# A minibinder against a blue copper domain protein

The target was a blue (type 1) copper domain-containing protein from a Thermoleophilaceae bacterium.

Target sequence: MRRLPPLALLAGILAGCGGGGDDEPGRTLSVEAGAPVPVSAKEYSFDPKTIIVASPGPVLFMLKNEGGLAHDLTVTKDGKELGGVAAFAGRGKTKGGAVELPPGEYEFVCSVGDHEQLGMKGKLRVR

The starting binder, 63 residues long: GLSEKEQIKKMMLEVYEDYAKEFFKKAEKGEASKKEIRMFAIFNRFMRWFFKENYGEEFKEKQ

The site spanned the target's strands around Leu60 and from Thr94 to Glu100, plus a loop around Pro36. The binder's two helices lay across it, also touching the target's greasy N-terminal segment. All structures and effects described here were computed, and none was measured. Each design was made from, and compared with, the best so far, called the incumbent.

## The target's strands and N-terminal segment

The first design was V15I+Y19S+R45N. The binder's Val15 had packed against the target's Met62, Thr94 and Lys95, its Tyr19 against Gly96, and its Arg45 had formed a salt bridge with Glu100. Judged against the incumbent, the variant's predicted hold was far looser. No reliable pose emerged. Losing an aromatic ring and a charge pair may both have mattered, but their effects were inseparable.

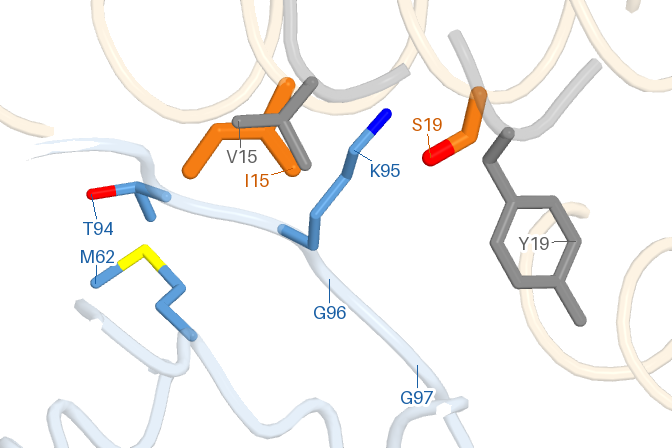
V15I and Y19S near the target's Met62, Thr94, Lys95 and Gly96, with old side chains gray, new ones orange and target residues blue. Each close-up shows one of several predicted models, with close polar atoms joined by dashes; the text follows the consensus of the predictions, so the two can differ.

V15E changed only that valine, which rested on the target's Met62, Thr94 and Lys95. Our model estimated that it greatly diminished binding, and could not place the binder with confidence. Although the lysine offered a charge partner, burying a carboxylate against methionine was probably too costly.

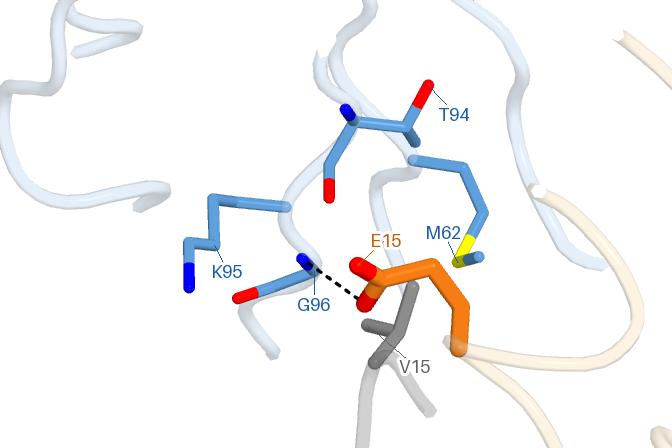
V15E beside the target's Met62, Thr94, Lys95 and Gly96.

M11G+F50L altered the binder's Met11, which touched the target's Ile13, and its Phe50, which touched Leu7, Leu10 and Pro36. Applied to the incumbent, the pair was predicted to disfavor binding strongly. The pose became uncertain. Both substitutions removed nonpolar surface, and glycine may also have loosened helix 1.

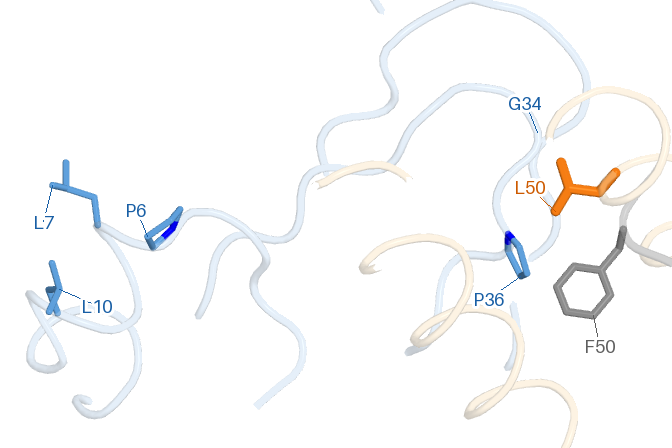
F50L with the target's Leu7, Leu10 and Pro36.

M39S+I42T lay in helix 2, where Met39 grazed the target's Gly83 and Ala98, and Ile42 covered the target's Pro58, Ala98, Val99 and Glu100. By the model's reckoning, this was a stronger binder, and it became the incumbent. The binder's Ser39 hydrogen-bonded to the target's Ala98 backbone and its Thr42 kept the isoleucine's partners, though its Val15 left Thr94. Small hydroxyl-bearing side chains may have suited the strand's exposed backbone, but neither was tested alone.

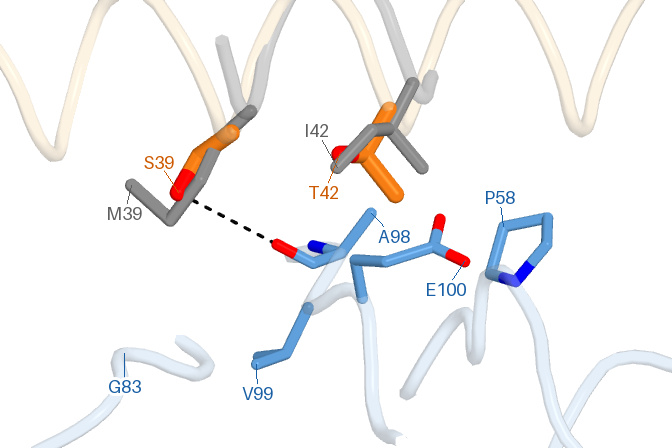
I42T and M39S among the target's Pro58, Gly83, Ala98, Val99 and Glu100.

E4M+I8N changed the beginning of helix 1, where Glu4 touched the target's Ala11 and Ile8 lay against the target's Leu7, Leu10 and Leu14. Benchmarked against the incumbent, it ranked far lower for predicted binding. No dependable complex was found. Polar asparagine was plausibly a poor partner for leucines.

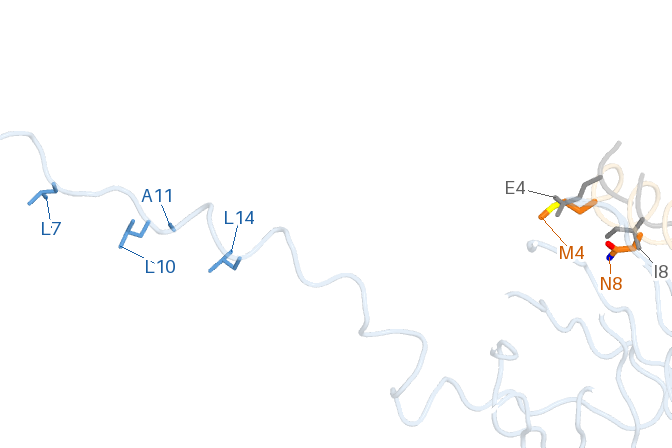
I8N and E4M by the target's Leu7, Leu10, Ala11 and Leu14.

M12Y+F43L replaced the binder's Met12, which met the target's Leu10, Pro36, Leu60 and Met62, and its Phe43, which met Leu60, Gly96 and Ala98. The variant's modelled hold was much looser than the incumbent's, and its placement was unresolved. Tyrosine may have crowded this nonpolar patch, or leucine underfilled it.

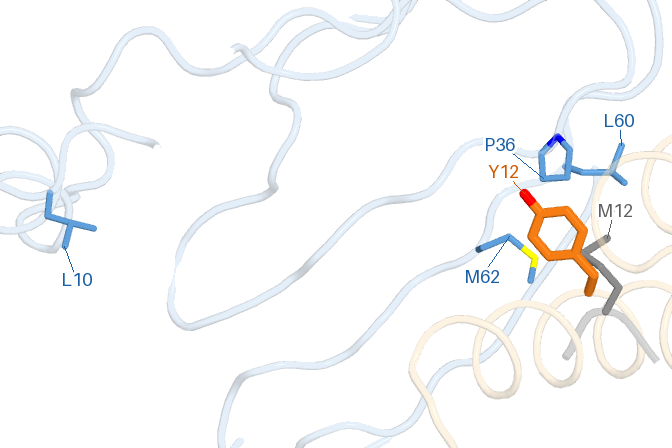
M12Y facing the target's Leu10, Pro36, Leu60 and Met62.

E4L+I8V+M11F reworked the binder residues lying along the target's N-terminal segment, from Leu7 to Leu14. Our model estimated that it sharply diminished binding. No trustworthy pose remained. Every replacement was hydrophobic, which suggested that greasiness alone was insufficient and shape also counted.

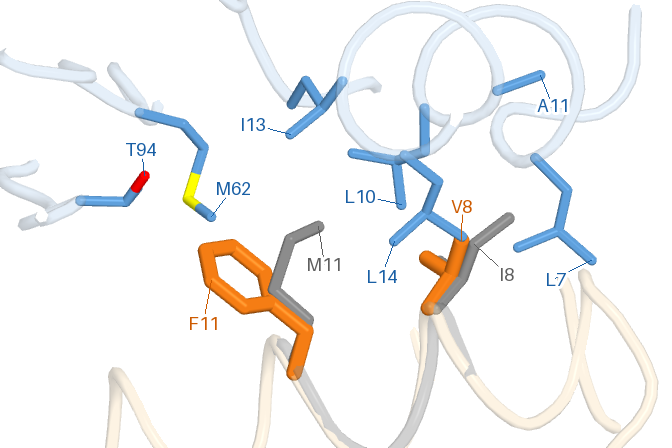
M11F and I8V, laid onto the earlier design's pose, near the target's Leu7, Leu10, Ile13, Leu14 and Met62.

## The margins of the site

E22N+T42V changed the binder's Glu22, salt-bridged to the target's Lys95, and its Thr42, seated on the target's Pro58 and Ala98 to Glu100. Applied to the incumbent, it heavily disfavored modelled binding, leaving no credible pose. Valine nearly matches threonine in shape, so the missing hydroxyl or charge was the likelier cause. Isoleucine had been tolerated at 42, however, so the hydroxyl was not always essential.

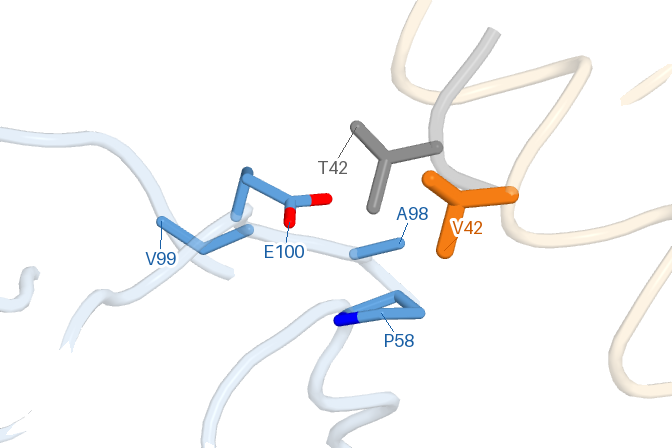
T42V against the target's Pro58, Ala98, Val99 and Glu100.

E53K reversed the charge of a helix 2 residue that only brushed the target's Arg3. By the model's reckoning, the variant was a far stronger binder, and it took over as incumbent. The binder's Lys53 packed against the target's Ala33 and its Trp49 gained Pro58, while its Phe50 left Leu10. Helix 2 seemed to settle more fully onto the folded domain, although these modest contact changes hardly explained so large a gain.

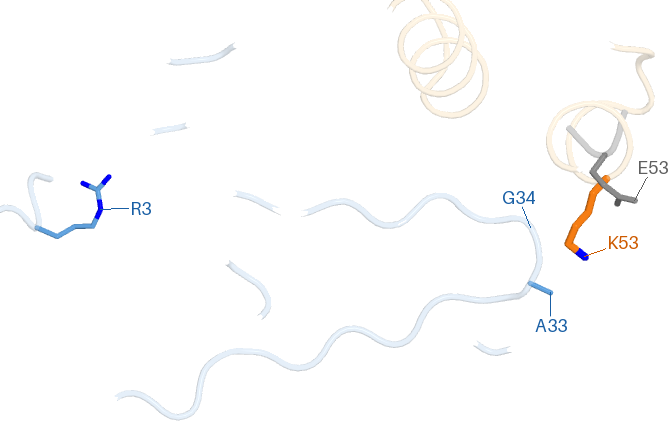
E53K with the target's Arg3, Ala33 and Gly34.

M12V+E28K+R45K came next. The binder's Met12 had touched the target's Pro36, Leu60 and Met62, its Glu28 had no steady partner, and its Arg45 had paired with Glu100. Benchmarked against the incumbent, the variant ranked higher for predicted binding and was carried forward. The binder's Val12 retained the target's Pro36 and Met62, its Lys45 kept the salt bridge and added Pro58, and its Lys28 stayed clear. Its Phe43 lost touch with the target's Gly96 and Gly97. Compact valine may have let the helices sit better, but the credit could not be divided.

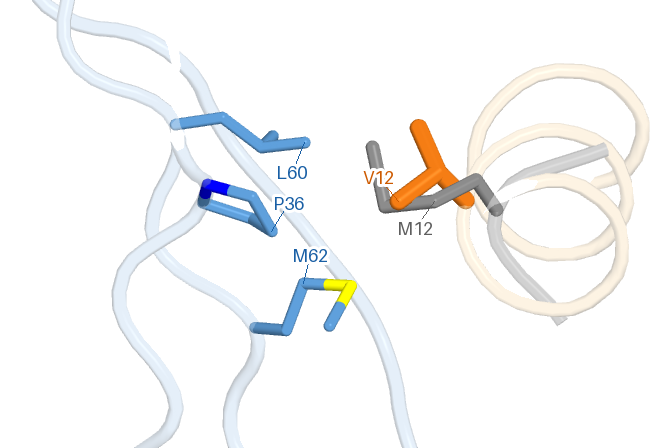
M12V beside the target's Pro36, Leu60 and Met62.

S39P+K53Q altered the binder's Ser39, by then only skimming the target's Ala98, and its Lys53, which rested on Ala33. Judged against the incumbent, the predicted hold was neither firmer nor looser, so the incumbent stayed. The binder's Pro39 also skimmed the target's Ala98, its Gln53 hydrogen-bonded to the Ala33 backbone, and its Tyr19 regained Gly96. Reaching that loop, or shedding glutamate, apparently mattered more at 53 than positive charge.

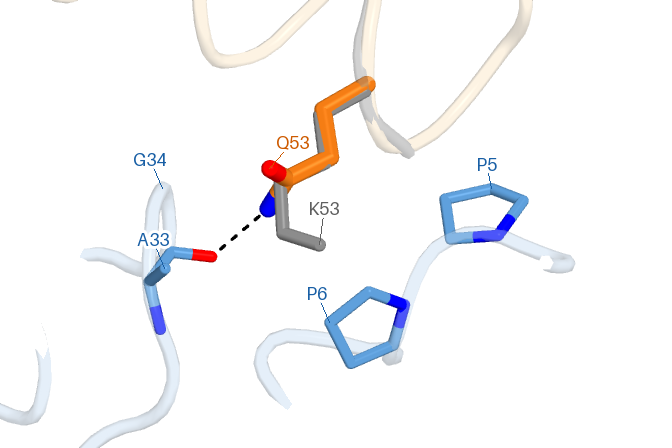
K53Q near the target's Ala33 and Gly34, with the old binder laid onto the new pose.

## Helix 2 across the target's Pro36, Pro58 and Leu60

F43I replaced the binder's ring that lay on the target's Leu60 and Ala98. Our model estimated that it diminished binding severely. The pose shifted: the binder's Ile43 touched the target's Pro58 and Leu60, and its Asp18 lost the salt bridge to Lys95. A branched side chain probably could not span the surface the flat ring had covered, which also fitted the result of M12Y+F43L.

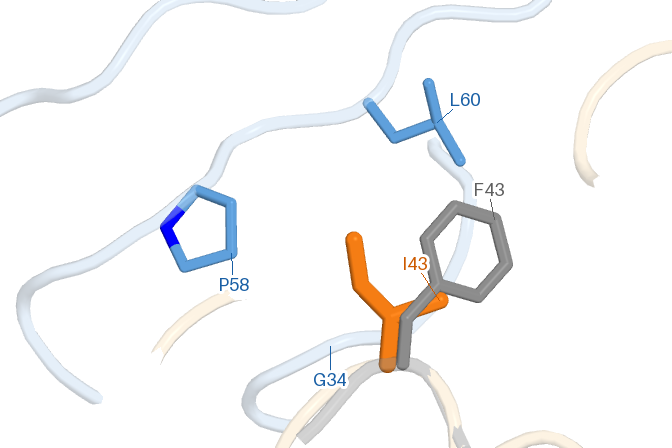
F43I with the target's Gly34, Pro58 and Leu60, the old binder laid onto the new pose.

D18L+K45G+N54D changed three polar binder residues. Asp18 had paired with the target's Lys95, Lys45 had met the target's Pro58 and Glu100, and Asn54 had hydrogen-bonded to the target's Gly34 backbone. Applied to the incumbent, the set was predicted to disfavor binding markedly. The binder's Leu18 merely grazed the target's Thr94 and Lys95, and its Gly45 and Asp54 found no steady partners. Its Val12 gained Leu60, apparently too little to repay the lost polar links.

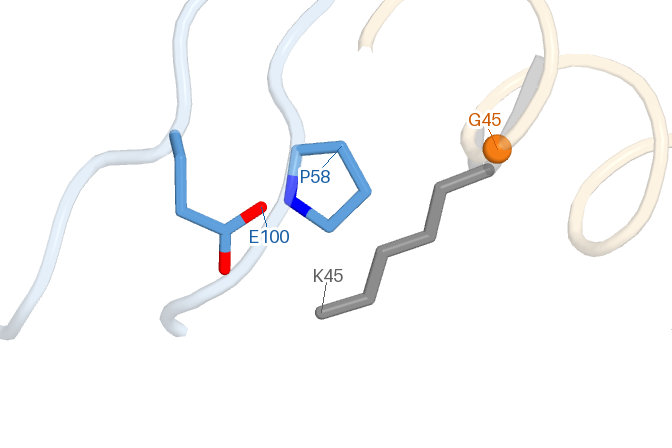
K45G next to the target's Pro58 and Glu100.

W49R+F51L+E61P replaced the binder's Trp49, which covered the target's Ala33, Gly34 and Pro58, along with two residues lacking steady target contacts. By the model's reckoning, this was a much weaker binder than the incumbent. None of the new residues engaged the target, and the pose moved. The binder picked up the target's Thr94 and Gly96 but lost its grip on Val99, the Lys95 salt bridge and some Met62 packing. Losing tryptophan's broad ring was the likeliest cause, though the other substitutions could have disturbed the binder itself.

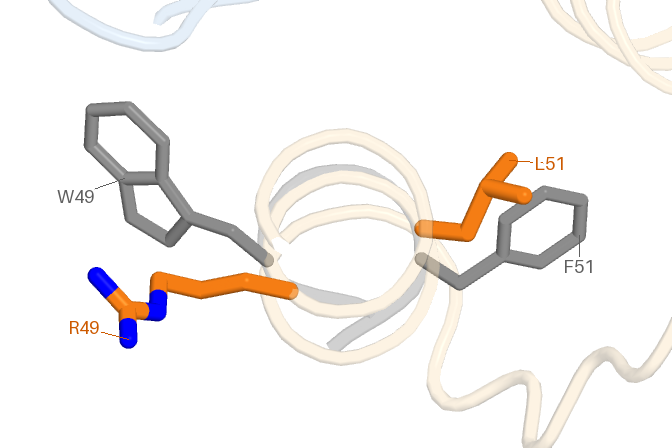
W49R and F51L, with the old binder laid onto the new pose and no target residue close enough to draw.

K45R restored arginine where the binder's lysine met the target's Pro58 and Glu100. Benchmarked against the incumbent, it ranked about equally for predicted binding and was not kept. Arginine held both contacts, and the binder's Trp49 added the target's Ser55. Either long cation seemed adequate, hinting that R45K had contributed little to the earlier gain.

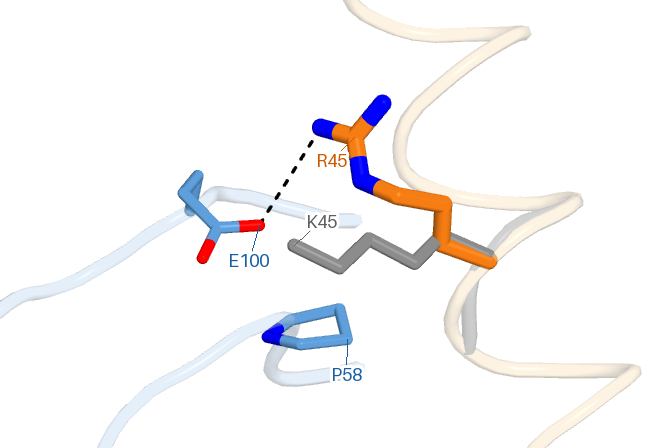
K45R with the target's Pro58 and Glu100, the old binder laid onto the new pose.

E22K+T42L+F50W changed the binder's Glu22, now without a steady partner, its Thr42, on the target's Pro58 and Ala98 to Glu100, and its Phe50, on the target's Pro36. The computed hold was far looser than the incumbent's, and no pose was convincing. Larger side chains at 42 and 50 may have pried helix 2 away.

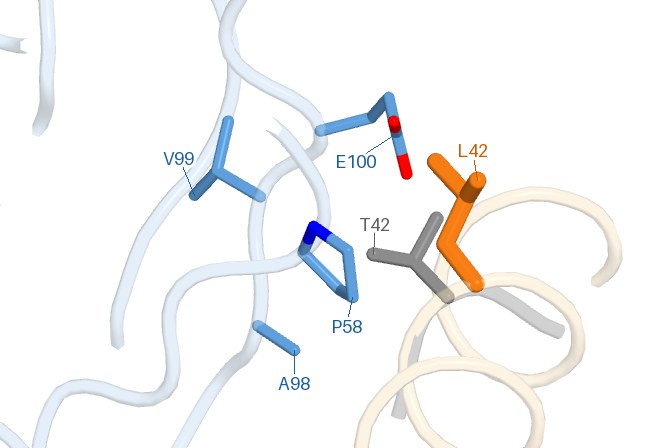
T42L, laid onto the earlier design's pose, by the target's Pro58, Ala98, Val99 and Glu100.

## The resulting complex

The best design carried M12V+E28K+M39S+I42T+R45K+E53K. It was predicted to bind far better than the starting binder, with a confidently modelled interface.

Final sequence: GLSEKEQIKKMVLEVYEDYAKEFFKKAKKGEASKKEIRSFATFNKFMRWFFKKNYGEEFKEKQ

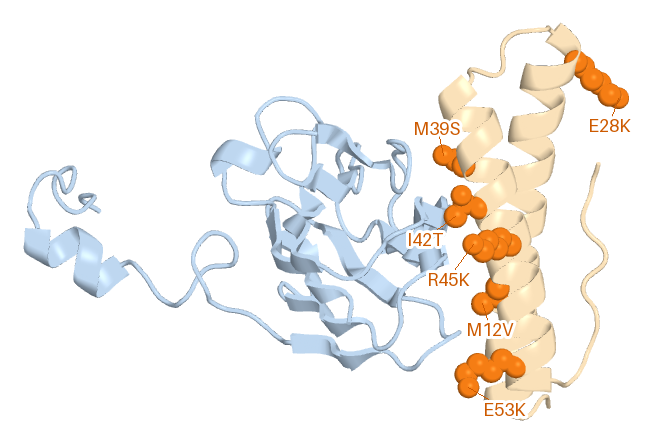
The final complex, with the target pale blue, the binder pale orange and side chains that differ from the start as orange spheres.

## What this target wants

The predictions favored an aromatic face on the binder's helix 2: Phe43 on the target's Leu60 and Ala98, Phe46 across the Pro36 loop, Pro58 and Leu60, Trp49 on Ala33, Gly34 and Pro58, and Phe50 on Pro36. Phe46 was never varied, and only Phe43 was tested alone. On helix 1, nonpolar Met11, Val12 and Val15 covered the target's Met62.

Around that core, the models favored threonine at binder position 42, lysine or arginine at 45 facing the target's Glu100, and lysine or glutamine at 53 by the target's Ala33. The binder's Asp18 paired with the target's Lys95, and its Asn54 with the Gly34 backbone.

The clearest things to avoid in the binder were glutamate at 15 or 53 and isoleucine at 43. Designs that stripped the polar links, enlarged position 12, replaced Thr42 with a hydrophobe or altered Ile8, Met11, Trp49 or Phe50 were also predicted to fare poorly, though always with other substitutions present.